Engineer: The target is methylmalonyl-CoA epimerase, with this sequence: MIGQLNHIAIAVPNLEEAASVYRNILGAKVTDPVALPEHGVTTVFVELPNTKIELLEALGDDSPIAGFIERNPKGGMHHICLEVGDIMEARDKLIAEGAHFAGSDEPKNGAHNKLVLFMHPKDFCGTLIELEQV

The starting minibinder is: SESSSSGNISDQVFMALLMMLGAAESDEGFKEMEQELNEVFDEFDPIQKKIYKRYLKRLKKMREERKKQ

In silico complex, binder last:
Amino acid sequence: MIGQLNHIAIAVPNLEEAASVYRNILGAKVTDPVALPEHGVTTVFVELPNTKIELLEALGDDSPIAGFIERNPKGGMHHICLEVGDIMEARDKLIAEGAHFAGSDEPKNGAHNKLVLFMHPKDFCGTLIELEQV
Amino acid sequence: SESSSSGNISDQVFMALLMMLGAAESDEGFKEMEQELNEVFDEFDPIQKKIYKRYLKRLKKMREERKKQ
């Protein structure tokens, strides 16, 4: 069972420029940049009343998102994260419906020390879906 | 789950897999993610292969340095 939209992640070519659009033109609250060298990105969150948007900039030429930005110099959607109450039940239901996973169908700890699964974009109109157990 | 035989790994899938590799806390979790990535390495395009090799090397160095505290 899908719960709340936890976040939307967007890879961007320039973090300050993207953050400025959200902050100054759209009037959103945007957090200060946080460098995450282990993940090869610098991030900010655009905080909304009901969810958050994560903006990701490449940190280093070996960043996981560097190739995507090279091929998509304007940036683009990385993934949508949906909360689930029981990730094993969600997994089993998705398998029964014939869904595919990005990687293993075994839940693993994600960046927030919670179990996650990534669904293959071919099942979701080219959108990478992350399920996160709350 | 069964993998598709029809093409390269998309950039979104590639980015997600590498971010999960970087998020691994235990050495066992890291090795498990590395094994999963190595099983699909031949599906990576040349840019993805280059990034994966460099990123994996950097992650291993960072994890080894943490153990030397």

Analyst: All structures and outcomes here are computed predictions, untested by experiment.

Engineer: The first swap is R58K. The binder's Arg58, on helix 4, lies against the target's Asp62, forms a salt bridge with it and hydrogen-bonds to the backbone of target Pro37. What does lysine do?

Analyst: Predicted binding is about the same, so the starting design remains the incumbent. Lys58 keeps only the salt bridge, which suggests that positive charge is the useful feature here.

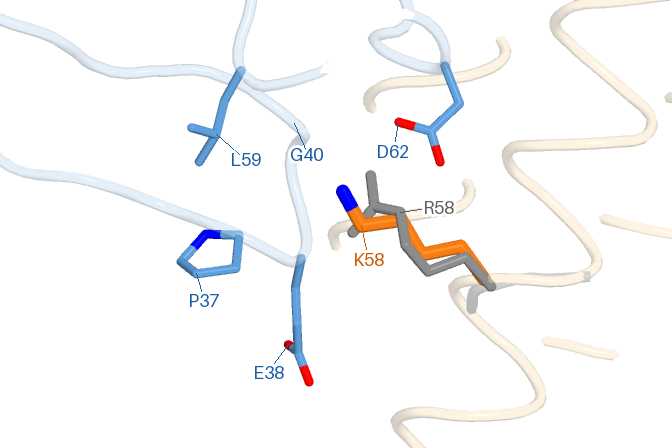
R58K near target Pro37, Glu38 and Asp62, with the old side chain in gray, the new one in orange and target residues in blue. Each close-up shows one of several predicted models, with close polar atoms joined by dashes; the text follows the consensus of the predictions, so the two can differ.

Engineer: What about V13I? Val13, on the binder's helix 2, rests against target Ala102, His120 and Pro121.

Analyst: The swap is predicted to be neutral and is not kept. Ile13 meets the same residues, while binder Tyr55 loses contact with target His39. The extra carbon apparently finds nothing new to cover.

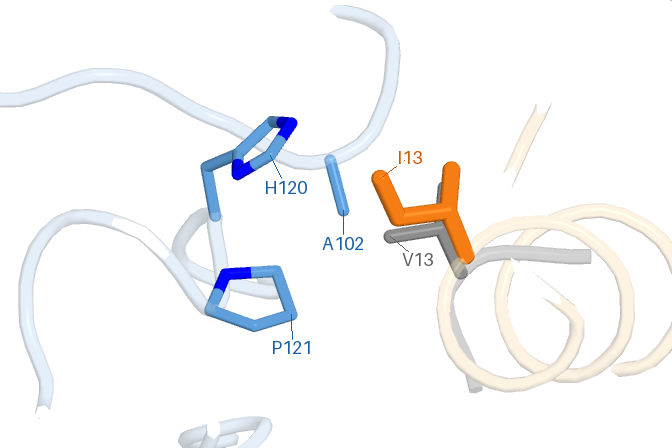
V13I beside target Ala102, His120 and Pro121.

Engineer: E2I replaces a glutamate on binder helix 1 that has no lasting contact with the target. How does it fare?

Analyst: Predicted binding is essentially unchanged, and the incumbent stays. Ile2 doesn't engage the target either, so trading charge for a hydrophobic group probably has little bearing on the interface.

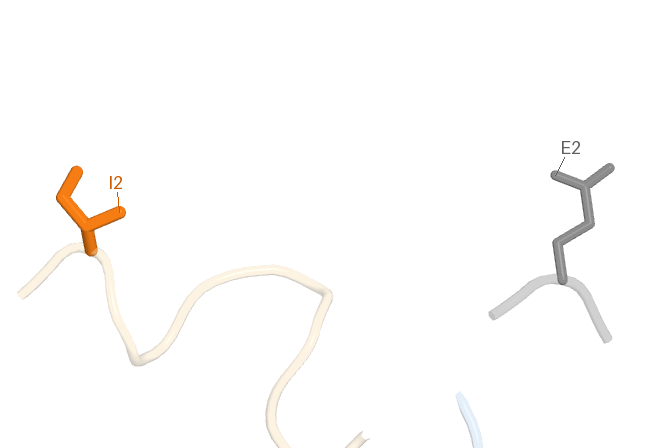
E2I, with the old binder overlaid on the new pose and no target residue close enough to draw.

Engineer: And S4Q? Ser4, on the same helix, also lacks a regular partner on the target.

Analyst: It is predicted neither to stabilize nor to destabilize the complex, so serine stays. Glutamine has a longer polar side chain, but the target still seems out of reach.

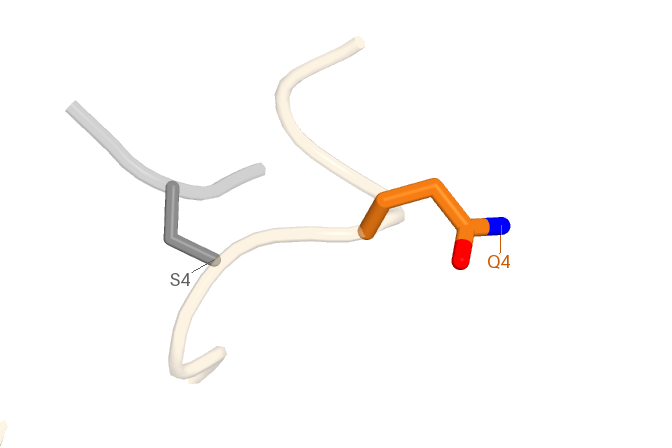
S4Q, with the old binder overlaid on the new pose and no target residue within drawing range.

Engineer: M15F changes binder helix 2, where Met15 touches target Ile65, Phe68 and His78. What happens?

Analyst: Predicted binding is stronger, and this variant becomes the incumbent. Phe15 keeps Ile65 and His78, gives up Phe68, and adds target Pro64, His79 and Phe118. A broad, rigid ring plausibly fills this ring-lined pocket better than flexible methionine.

Other contacts shift too. Binder Gln12 picks up target Phe68 and His78, and binder Ile47 reaches target Glu70. Binder Glu36 loses its salt bridge to target Lys108, while binder Tyr55 and Leu59 ease away from target His39 and Glu38, respectively.

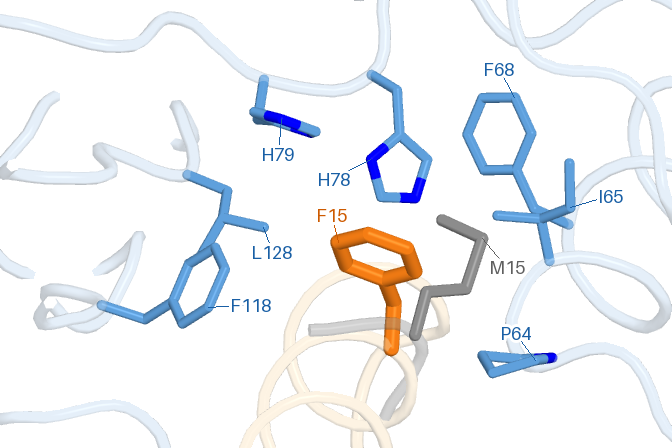
M15F among target Pro64, Ile65, Phe68, His78, His79 and Phe118.

Engineer: How about I51M? Ile51, on binder helix 4, sits against target Asp62 and Ala66.

Analyst: That is predicted to destabilize the complex, so it is dropped. Met51 retains Ala66 but loses Asp62. Branched isoleucine may fit this surface more snugly, with less flexibility to give up on binding.

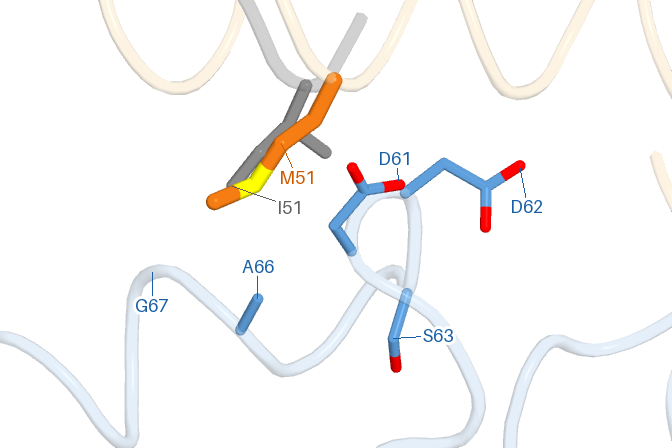
I51M near target Asp62, Ser63 and Ala66.

Engineer: In binder helix 2, Ala16 contacts target Ala102, Phe118 and Leu128. What does A16L do?

Analyst: Predicted binding is far weaker, and alanine stays. The variant has no reliable placement on the target, so its contacts can't be described. One possibility is that leucine crowds a spot where the helix approaches the target closely.

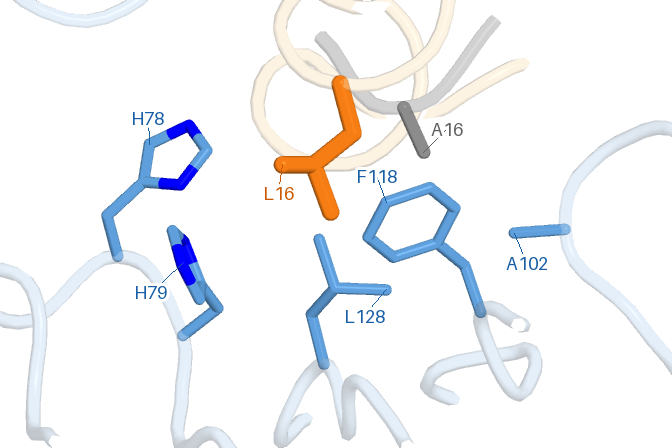
A16L with target Ala102, Phe118 and Leu128.

Engineer: L59N is on binder helix 4, where Leu59 only grazes target Glu38. How does it compare?

Analyst: It comes out level with the incumbent in predicted binding and is not adopted. Asn59 has no consistent target contact, while binder Arg54 settles against target Asp61. The leucine probably contributes little to the interface.

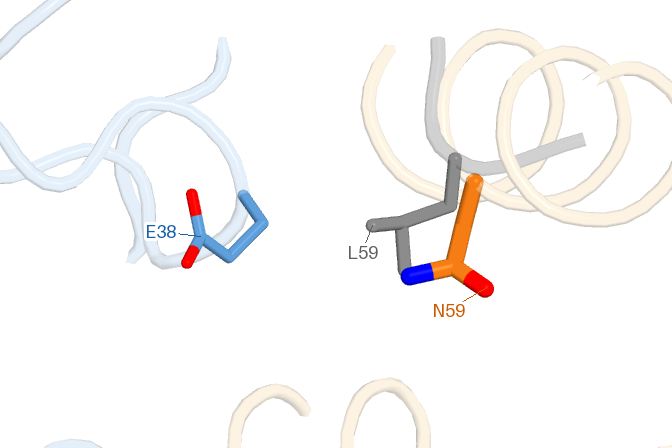
L59N near target Glu38.

Engineer: What of D11Y? Asp11, on binder helix 2, touches target Phe68 and Arg71 and forms a salt bridge with the arginine.

Analyst: This variant has weaker predicted binding, so aspartate remains. Tyr11 touches both residues and adds target Gly67, but the salt bridge is gone. The added surface apparently can't make up for the charge pair.

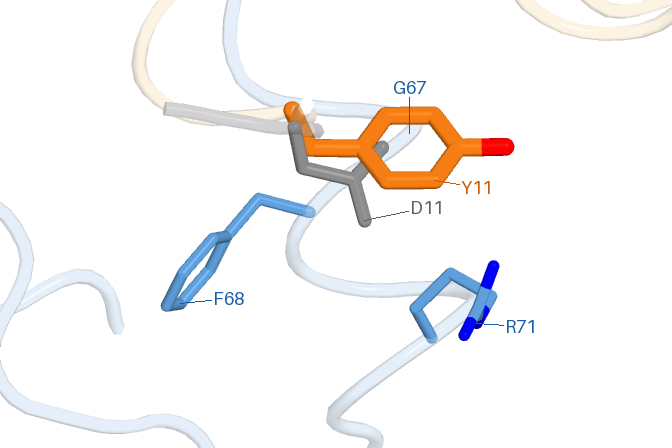
D11Y beside target Gly67, Phe68 and Arg71.

Engineer: A16Y returns to the binder alanine facing target Ala102, Phe118 and Leu128. What is the result?

Analyst: Tyrosine is predicted to destabilize the complex, and the incumbent stands. Tyr16 keeps Ala102 and Phe118 but loses Leu128. Binder Phe15 also loses target His79 and Phe118, and binder Met20 loses Phe118, as though the ring props the helix away. Size alone doesn't explain why leucine fares worse still.

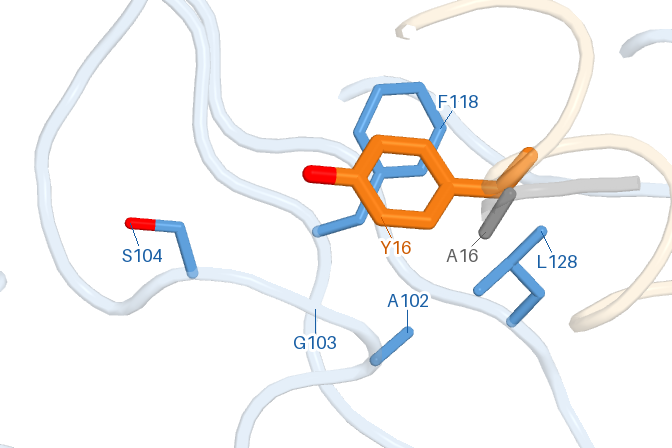
A16Y among target Ala102, Gly103, Ser104, Phe118 and Leu128.

Engineer: And F14I? Phe14, on the same binder helix, just brushes target Pro64.

Analyst: Predicted binding is weaker, so the swap is discarded. Ile14 makes no persistent target contact, while binder Leu17 gains one with target Gly103. Those contacts don't explain the decline. A beta-branched side chain might disturb the helix or the binder's own packing.

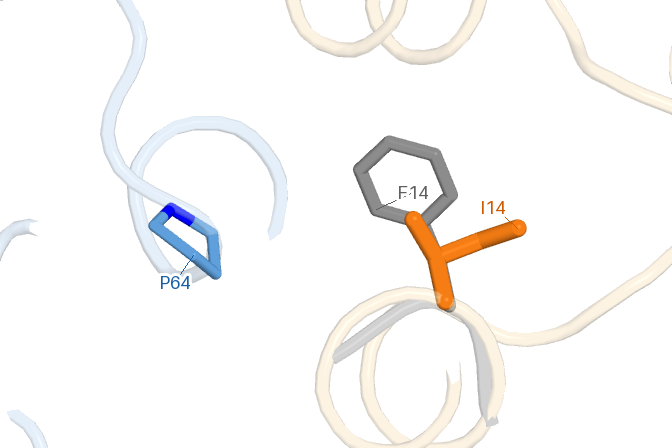
F14I near target Pro64.

Engineer: With A16S, serine replaces the binder alanine that touches target Ala102, Phe118 and Leu128. How does that go?

Analyst: There is no real change in predicted binding, and Ala16 is retained. Ser16 preserves those contacts and hydrogen-bonds to the backbone of Ala102. It seems small enough to fit, though the new bond may only repay the cost of taking its hydroxyl out of water.

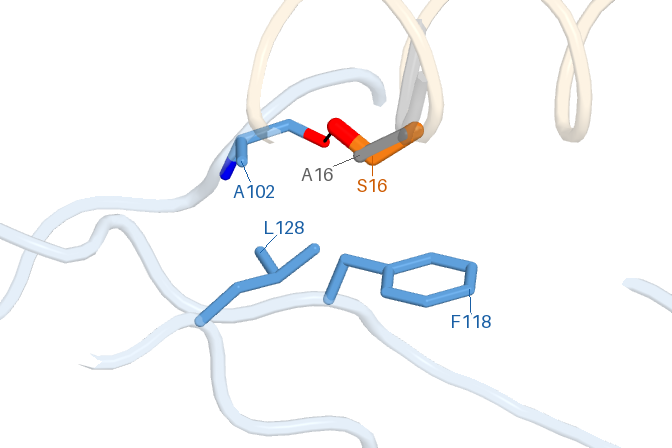
A16S beside target Ala102, Phe118 and Leu128.

Engineer: Tyr55, on binder helix 4, leans on target Pro64 and hydrogen-bonds to the backbone of target Glu38. What does Y55T do?

Analyst: The complex is predicted to be about as stable, so the incumbent carries on. Thr55 bonds to the backbone of target Asp62 instead. Binder Asp11 and Ala23 gain target Gly67 and Gly110, respectively, and binder Glu32 forms a salt bridge with target Lys108. Meanwhile binder Phe15, Ile47 and Ile51 lose target Phe118, Glu70 and Ala66, in that order. The gains and losses may cancel.

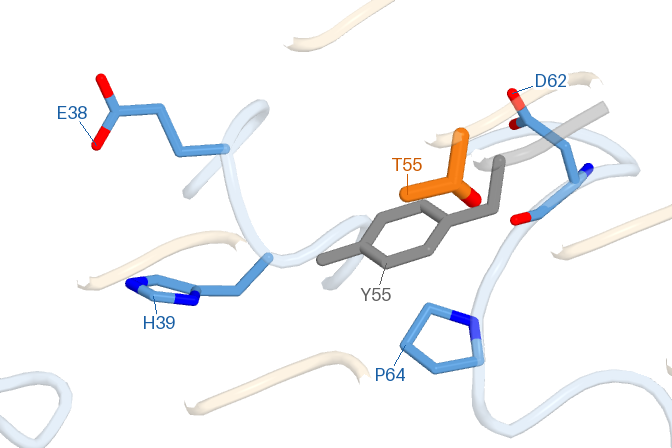
Y55T among target Glu38, His39, Asp62 and Pro64.

Engineer: Further along that helix, binder Met62 rests on target Glu38. What about M62L?

Analyst: Predicted binding holds steady, and methionine stays. Leu62 touches the same glutamate, so either nonpolar side chain appears to serve.

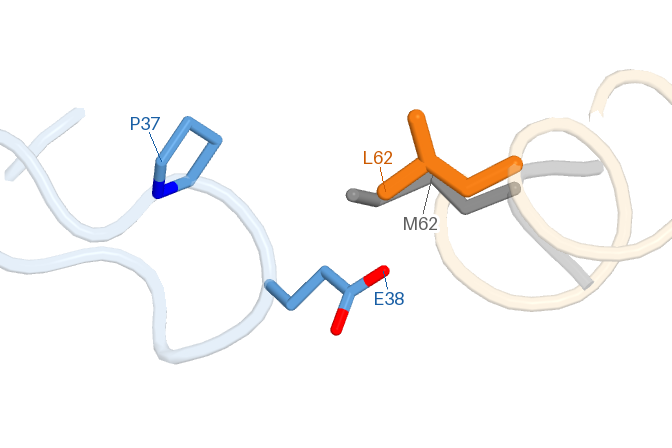
M62L beside target Pro37 and Glu38.

Engineer: G22A is in binder helix 2, where Gly22 has no regular contact with the target. What follows?

Analyst: The swap is predicted to stabilize the complex, and it joins M15F in the incumbent. Ala22 only skims target Glu38 and His39, but binder Met19 gains contact with target Pro64, and binder Arg58 adds a hydrogen bond to the backbone of target Leu59. Alanine favors a helix more than glycine does, so it may help by steadying the surface that faces the target.

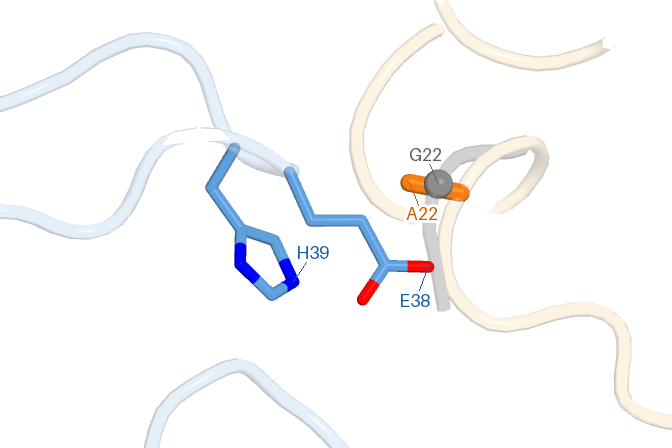
G22A near target Glu38 and His39.

Engineer: Its neighbor in the binder, Ala23, lies against target Lys108. How does A23S do?

Analyst: Predicted binding is similar to the incumbent's, so the swap isn't carried forward. Ser23 exchanges the Lys108 contact for a hydrogen bond to the backbone of target Asn109, seemingly an even trade.

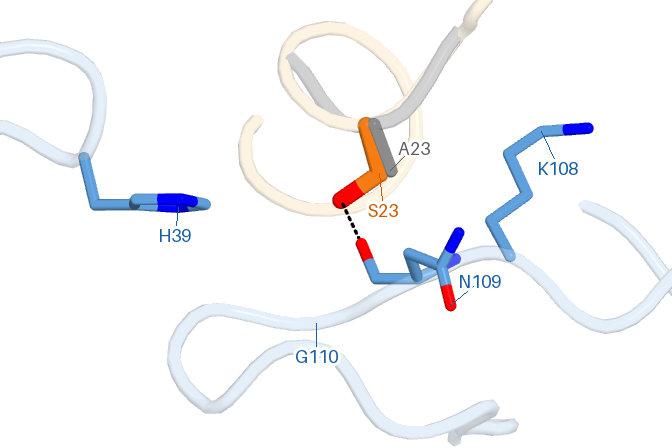
A23S among target His39, Lys108, Asn109 and Gly110.

Engineer: Which design is best overall?

Analyst: The one carrying M15F and G22A. Its predicted binding is far stronger than the starting design's, and its interface is modelled with confidence. Its sequence is: SESSSSGNISDQVFFALLMMLAAAESDEGFKEMEQELNEVFDEFDPIQKKIYKRYLKRLKKMREERKKQ

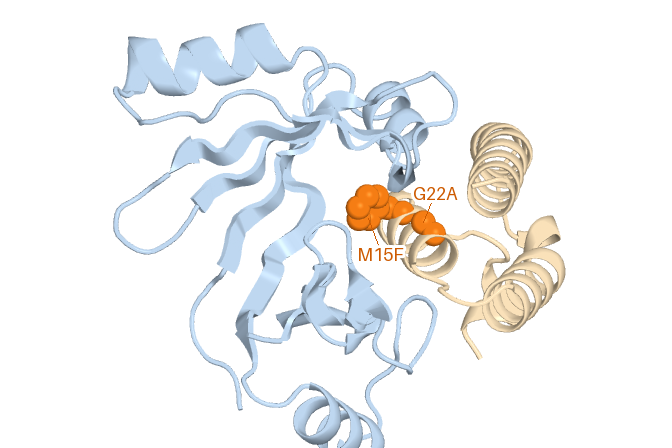
The whole final complex, with the target in pale blue, the binder in pale orange and the side chains from M15F and G22A as orange spheres.

Engineer: What does this target want from a binder?

Analyst: The predictions favor a closely fitting, largely nonpolar face on helix 2. Binder position 15 prefers aromatic phenylalanine to methionine against target Pro64, Ile65, His78, His79 and Phe118. Position 16 needs something small, alanine or serine, and position 22 prefers alanine to glycine. Binder Gln12, Val13, Leu18, Met19 and Met20 extend that surface.

Around it, the predictions favor complementary charges: binder Asp11 opposite target Arg71, and arginine or lysine at binder position 58 opposite target Asp62. Binder Asp45 and Arg54 also pair with target Arg71 and Asp61, though no variant isolates their value. On helix 4, position 51 prefers branched isoleucine to methionine, while positions 55, 59 and 62 tolerate the swaps tried.

The predictions argue against adding bulk at binder position 16, giving up the charge at 11, or treating Phe14 as expendable because it hardly meets the target.